# Substitutions in a minibinder against an AbrB/MazE/SpoVT family protein

Our target was an AbrB/MazE/SpoVT family DNA-binding domain-containing protein from Nitrosopumilales.

Target sequence: MPRLQCISRTKKEIYGIQRHDSYNITIPYTVATELKLKDAAILYGTASEKTRIIRLHAKASKDSVPVKIRLRLTKTYRNQKYYSAKITVPIKFIKLLSLSNESLDIFCHKDSIMIKPEKH

Starting binder: EFALLRFLLSDESNIPALFDFIDDLIDEYADDDFDEEDEEVFESPEEIERYFNDLVDRLFRRYERRGGGSREEFIRRVRDRLTDFAERVLARQ

Structure prediction before any mutation:
């Protein structure tokens, strides 16, 4: 089950030590394959506070945020190639939805990717 | 150590989902200075099993360095995650 991965980095700034967090997820290969995602592809994210769902769309809209897909070939089984598809989640979505280091349900719906916290 | 892995590998249709599980496991335990690995190439399920066992050992070293518990405790955590994964795979039919 995919998880929201928080990467914490400490930077020394002019005003002292500051902590910077970034949040990553790995898109399941099965979802990435269904959408035929390519390295460096741009999807356009929106977030719904009411449902706590992030959607990544193929087309931009007024309130969407661009999200870059990072593909890396990680495994080959016989002649089948498998890629890791990663994204960095926009911080505004993390704050808006109050997301934490939690398990996520990630799936393809039509031409978009749905990302939501897994039920407890 | 991981009898469920052998069971899952007996059906090669499980391999794509298993690779996603492995990526999730790496993401959970290898956050700090764990180097991203070069591409792994497998010709058989046995090579995947060997890789998984080696990966678990490498992930344990990071778990231990971060103040985690014993190797046996870590193996138990991984086995629990693998059990949950296997249950989901079997429910798909």
């Amino acid at each position: 089950m995919p998880r929201l991965q928080c990467i914490s980095r400490t930077k020394k700034e002019i005003y002292g030590i500051q902590r910077h967090d970034s949040y990553n997820i790995t898109i399941p290969y099965t979802v990435a394959t269904e959408l035929k995602l390519k390295d460096a592809a741009i999807l356009y994210g929106t977030a719904s506070e009411k449902t706590r769902i992030i959607r990544l769309h193929a087309k931009a809209s007024k309130d969407s945020v661009p999200v870059k897909i990072r593909l890396r070939l990680t495994k080959t089984y016989r002649n089948q190639k498998y890629y890791s598809a990663k994204i960095t989640v926009p911080i505004k979505f993390i704050k808006l939805l109050s997301l934490s280091n939690e398990s996520l349900d990630i799936f393809c719906h039509k031409d978009s990717i749905m990302i939501k916290p897994e039920k407890h | 150590e991981f009898a469920l892995l052998r069971f899952l590998l007996s059906d090669e249709s499980n391999i794509p989902a298993l690779f996603d599980f492995i990526d999730d496991l790496i993401d959970e335990y290898a956050d700090d200075d764990f180097d991203e690995e070069d591409e792994e190439v497998f010709e058989s399920p046995e090579e995947i099993e060997r890789y998984f066992n080696d990966l678990v050992d490498r992930l344990f070293r990071r778990y231990e360095r971060r103040g985690g518990g014993s190797r046996e405790e870590f193996i138990r955590r991984v086995r629990d995650r693998l059990t949950d994964f296997a249950e989901r795979v079997l429910a798909r039919q």

Every structure and every change in binding here was predicted by computer, and none was measured.

## Trial 1: S44->T

Edited by S44->T, the binder was predicted to bind just as strongly. Serine and threonine alike only grazed target Y77 and R78 from this loop, so the added methyl apparently had little to do. The starting design remained the reference, our running best, which only an improvement could replace.

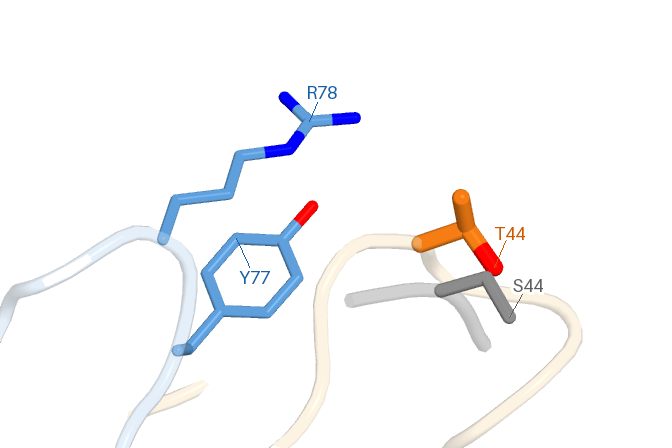
Binder S44->T near target Y77 and R78, with the old side chain gray, the new one orange and target residues blue. In every panel, a dashed line is a polar contact in that particular model; the text goes by what most predictions agree on, which may be fewer bonds.

## Trial 2: D31->Y and S44->W

Together, D31->Y and S44->W gave a far lower predicted affinity. Both binder loop positions had made little or no contact, yet with these aromatics the binder could not be placed reliably. That left no contacts to tell us why.

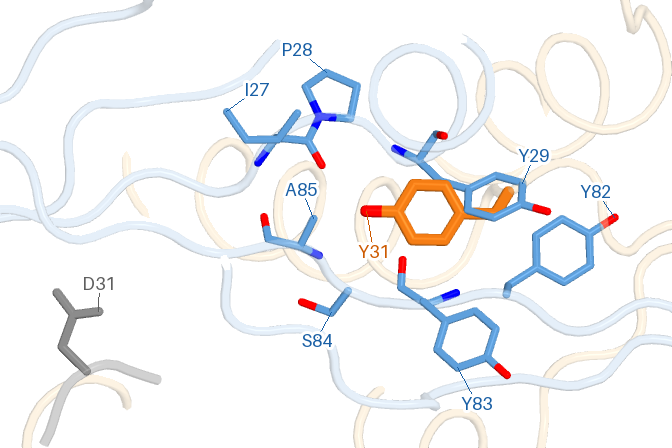
D31->Y, with the variant laid onto the earlier pose, near target P28, Y29 and Y82.

## Trial 3: S10->A, E39->G and E40->V

When S10->A, E39->G and E40->V were introduced, the modelled complex was about as tight. Binder position 10, in the first helix, stayed off the interface. In the loop, G39 traded glutamate's packing and hydrogen bond to target T76 for backbone bonds with target L73 and T74. Binder V40 kept the strand's pairing with target T74 and T76, which runs through the backbone.

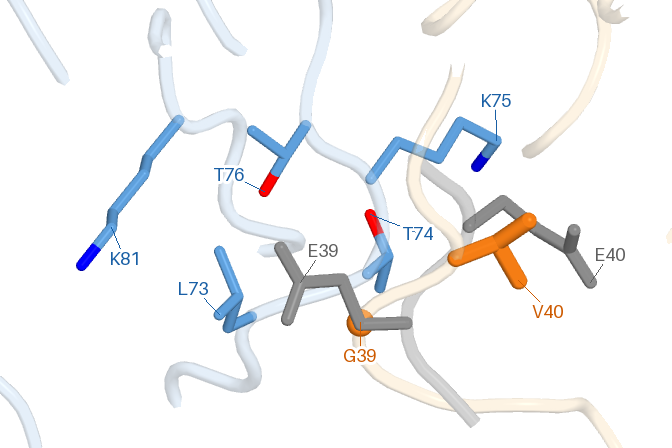
E39->G and E40->V beside target L73 through T76.

## Trial 4: E12->D, E39->R and S44->V

With E12->D, E39->R and S44->V, the binder was expected to bind about as strongly. In its second helix, the shorter D12 kept the salt bridge to target R78 but lost target Y77. Binder R39 made no lasting contact, and V44 only brushed target Y77. The lost contacts seemed dispensable in this combination.

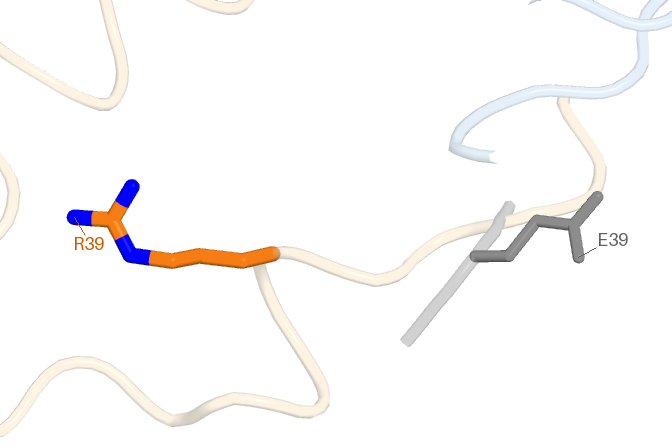
E39->R, with the old binder laid onto the new pose and no target residue close enough to draw.

## Trial 5: A17->Y, E40->V and V41->E

The combination A17->Y, E40->V and V41->E improved predicted affinity and became the reference. From the binder's second helix, Y17 reached target T30, which the small alanine had not. On the strand, V40 preserved the pairing and E41, like valine, hardly met target T76. The new packing may have helped, but we cannot divide the credit.

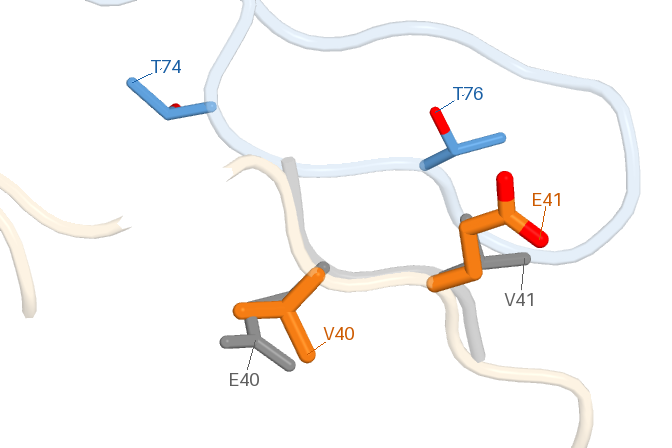
E40->V and V41->E opposite target T74 and T76.

## Trial 6: Y17->L and D23->M

When Y17->L and D23->M entered the second helix, the computed complex was about as tight. Binder L17 rested against target Y29 and T30. Binder M23 gave up a salt bridge to target K75 and a hydrogen bond to Y82, lying against target T74 instead, while binder D20 rearranged its contacts. Gains and losses may have balanced.

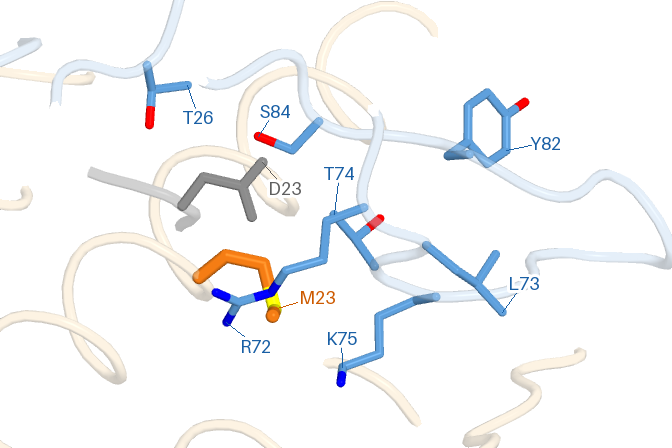
D23->M near target T74, K75 and Y82.

## Trial 7: E28->D and E39->Q

Edited by E28->D and E39->Q, the binder was predicted to bind less strongly. In its second helix, D28 stayed against target R3 and even gained a salt bridge there. Binder Q39 kept its packing but lost the hydrogen bond to target T76, perhaps because an amide is a weaker acceptor than a carboxylate. Either substitution could have been responsible.

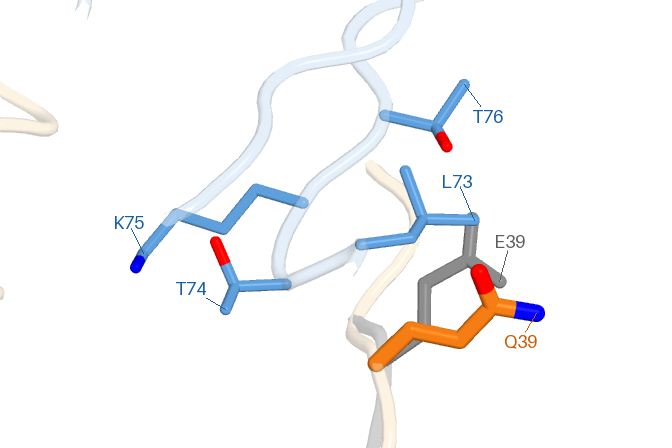
E39->Q alongside target L73 through T76.

## Trial 8: E39->G

Introduced alone, E39->G compromised predicted affinity. Glycine again bonded to the backbone of target L73 and T74, losing the side-chain bond to T76. Binder D20 also lost its bonds to target T30, and binder E37 its bond to target R72. Since glycine was tolerated in trial 3, its cost probably depended on the surrounding sequence.

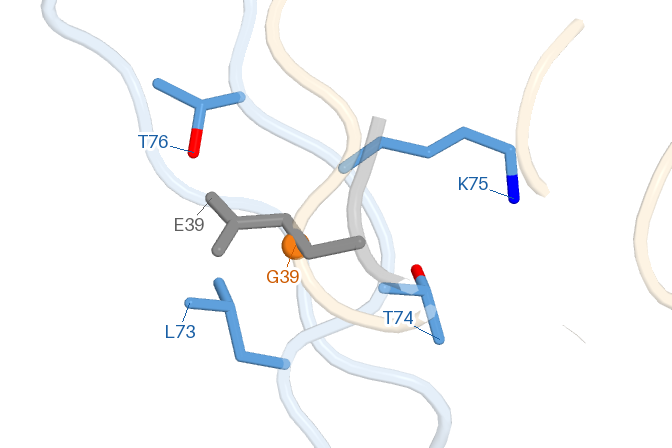
E39->G next to target L73 through T76.

## Trial 9: D20->N

When D20->N was introduced, the modelled complex was weaker. From the binder's second helix, aspartate had hydrogen-bonded to the backbone of target Y29 and T30 and to the T30 and Y82 side chains. Asparagine kept only the Y29 bond, and other contacts shifted. The two residues are nearly the same size, so this site appeared to want a carboxylate, with both oxygens accepting bonds.

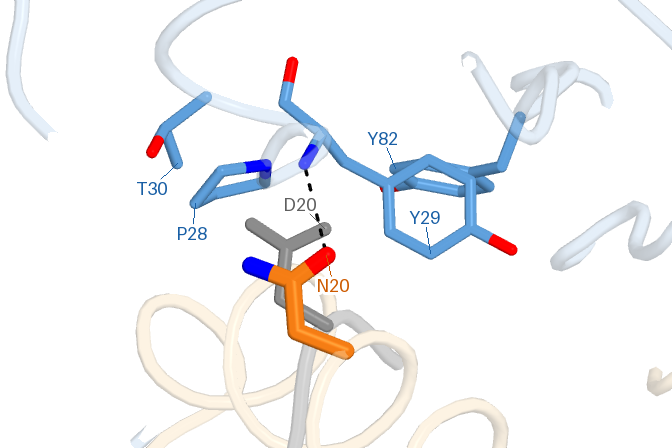
D20->N among target P28, Y29, T30 and Y82.

## Trial 10: E39->R, E41->I and F42->W

With E39->R, E41->I and F42->W, the binder was expected to bind less strongly. On its strand, I41 gained packing against target T76, and W42 preserved phenylalanine's contacts with target K75 through R78. Binder R39 lost glutamate's contacts, but that was tolerated in trial 4, so the contacts did not single out a cause.

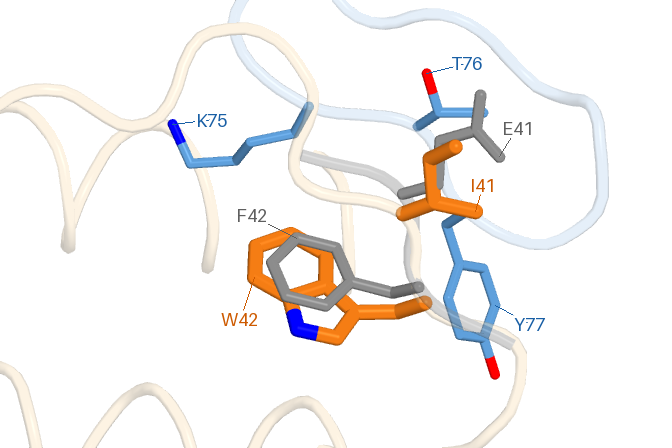
F42->W and E41->I by target K75, T76 and Y77.

## Trial 11: F19->Y, D27->F and E41->Q

Together, F19->Y, D27->F and E41->Q severely compromised predicted affinity, and no dependable complex emerged. In the binder's second helix, F19 had nestled against target K75, Y77 and Y82, while D27 had engaged target Q5, T26 and K86. Binder E41 had been peripheral. A hydroxyl in a snug site or a ring replacing a charged partner could each have been disruptive.

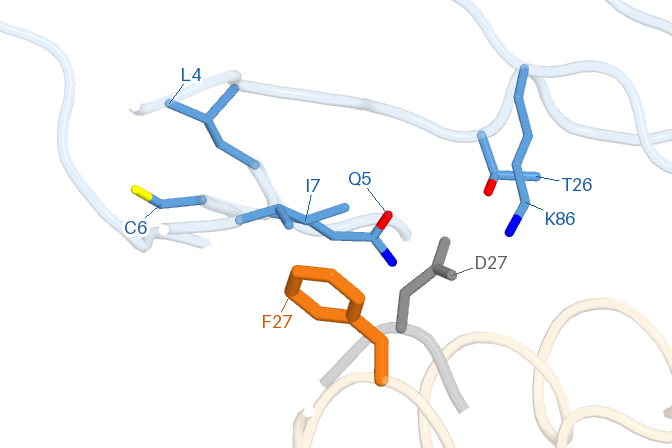
D27->F near target Q5, T26 and K86.

## Trial 12: S44->T and F85->Y

When S44->T and F85->Y were introduced, the computed complex was tighter, giving us a new reference. Binder T44 only skimmed target Y77, and position 85, in the fourth helix, stayed off the interface. The contacts did not explain the gain. S44->T had been neutral alone, but in a different background, so the credit remained uncertain.

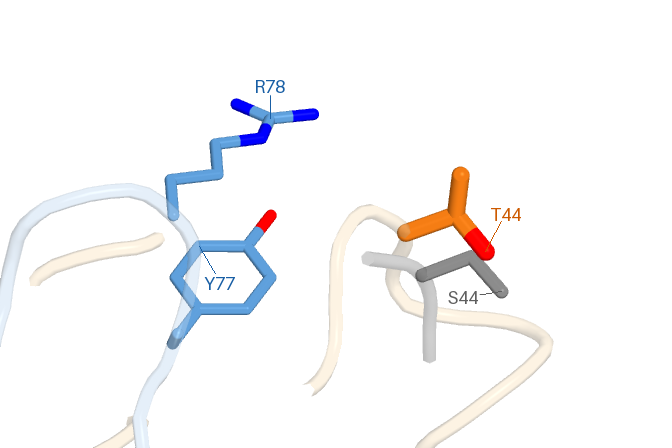
S44->T close to target Y77 and R78.

## Trial 13: D23->L, Y51->Q and R88->L

Edited by D23->L, Y51->Q and R88->L, the binder was predicted to bind less strongly. Its L23 exchanged polar bonds with target K75 and Y82 for packing against target T26 and Y29. In its third helix, Q51 lost tyrosine's contact with target K75, and in its fourth, L88 lost a faint contact with target M1. Since trial 6 tolerated losing the salt bridge, the combined loss around K75 may have mattered more.

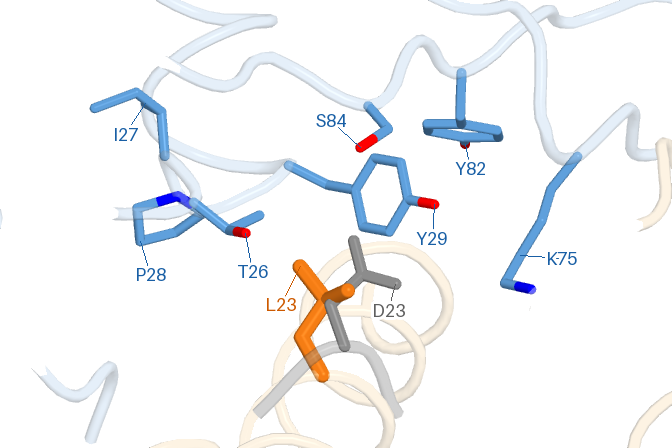
D23->L amid target T26, Y29, K75 and Y82.

## Trial 14: D24->A

On its own, D24->A improved predicted affinity and became the reference. Notice that this second-helix position lost a hydrogen bond, to the backbone of target M1, while staying against target M1 and P2. Alanine favors helices and avoids placing a charge against nonpolar neighbors, which may have outweighed that bond.

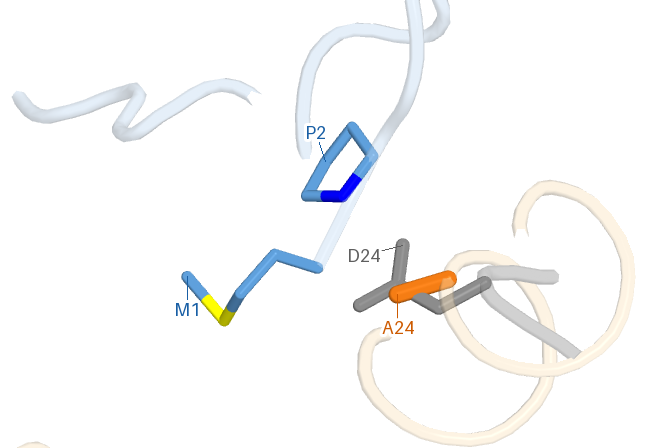
D24->A against target M1 and P2.

## Trial 15: E39->G, D54->S and E64->R

When E39->G, D54->S and E64->R were introduced, the modelled complex was about as tight. Binder positions 54 and 64, in the third helix, stayed clear of the target. Binder G39 swapped glutamate's contacts for backbone bonding with target T74. New salt bridges, from binder E36 to target K75 and binder D38 to target R72, may have compensated.

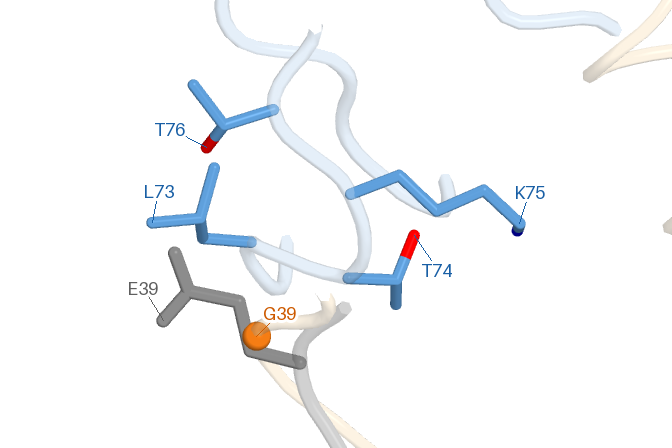
E39->G adjoining target L73 through T76.

## Trial 16: P16->K

With P16->K, the binder was expected to bind about as strongly. The longer lysine reached from the second helix to lie against target T30 and Y82, which proline had only brushed. That extra contact apparently added little.

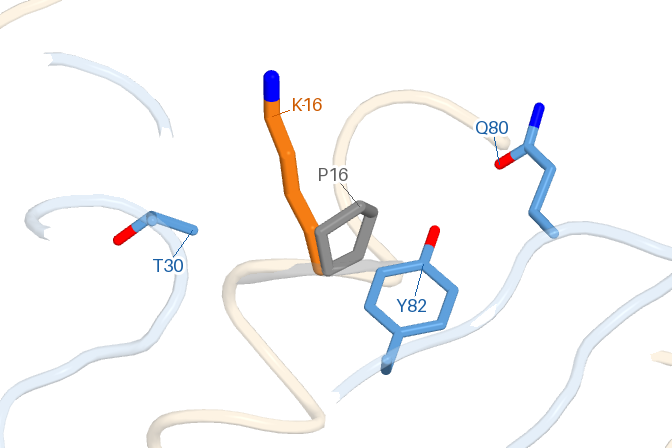
P16->K near target T30, Q80 and Y82.

## Trial 17: D20->S and R88->H

Together, D20->S and R88->H gave a far lower predicted affinity. Binder S20 held on to target P28 and the Y29 backbone but lost T30 and Y82, and binder F19 and D23 also lost bonds to target Y82. Binder position 88 merely shifted its faint contact from target M1 to E118. Given trial 9, losing the carboxylate was the likelier cause.

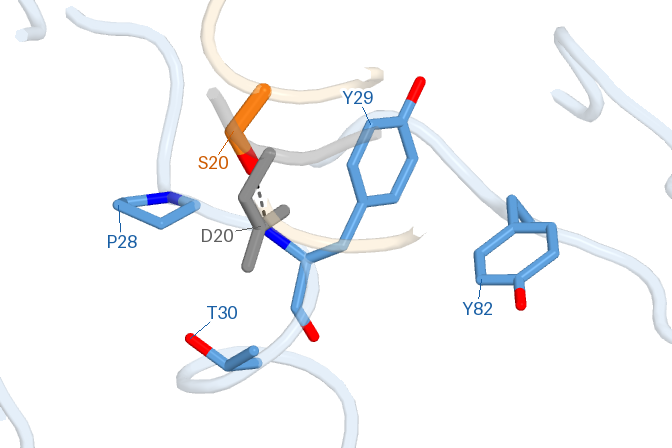
D20->S facing target P28, Y29, T30 and Y82.

## The final design and what the predictions favored

The best design came from trial 14 and carried A17->Y, D24->A, E40->V, V41->E, S44->T and F85->Y. It was predicted to bind far more strongly than the start, with a confidently modelled interface.

Final binder: EFALLRFLLSDESNIPYLFDFIDALIDEYADDDFDEEDEVEFETPEEIERYFNDLVDRLFRRYERRGGGSREEFIRRVRDRLTDYAERVLARQ

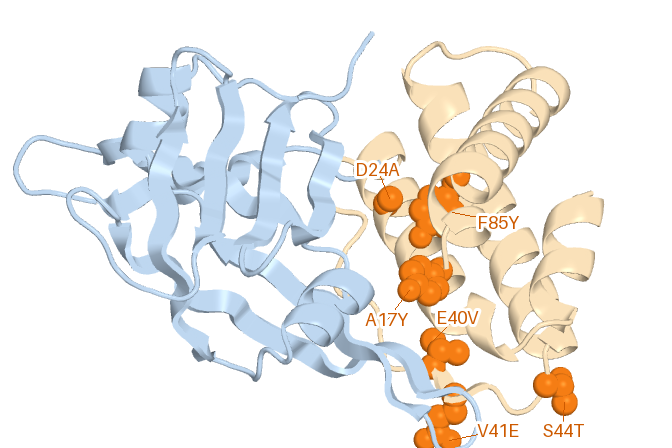
The whole final complex, with the target pale blue, the binder pale orange and side chains that differ from the start as orange spheres.

So what did this target want? The predictions favored a helix and a strand working together. On the binder's helix, they favored aspartate at 20, bonding to target Y29, T30 and Y82, and small, nonpolar alanine at 24 against target M1 and P2. Tyrosine or leucine at 17 could reach target T30. Binder D23 and D27 supplied polar partners for target K75 and T26, though neither was tested alone.

The binder's strand paired with target T74, T76 and R78 through the backbone at positions 40 and 42. Around it, binder I15, F19, F42, I48 and Y51 covered target K75 and Y77 with nonpolar and aromatic side chains. Glutamate was the safest choice at binder position 39, although some combinations did without it.

Above all, the predictions argued against replacing binder D20. They also disfavored new aromatics at binder positions 31 and 44, or at 19 and 27, and removing D23 and Y51 together, although each of those warnings came from substitutions made in combination.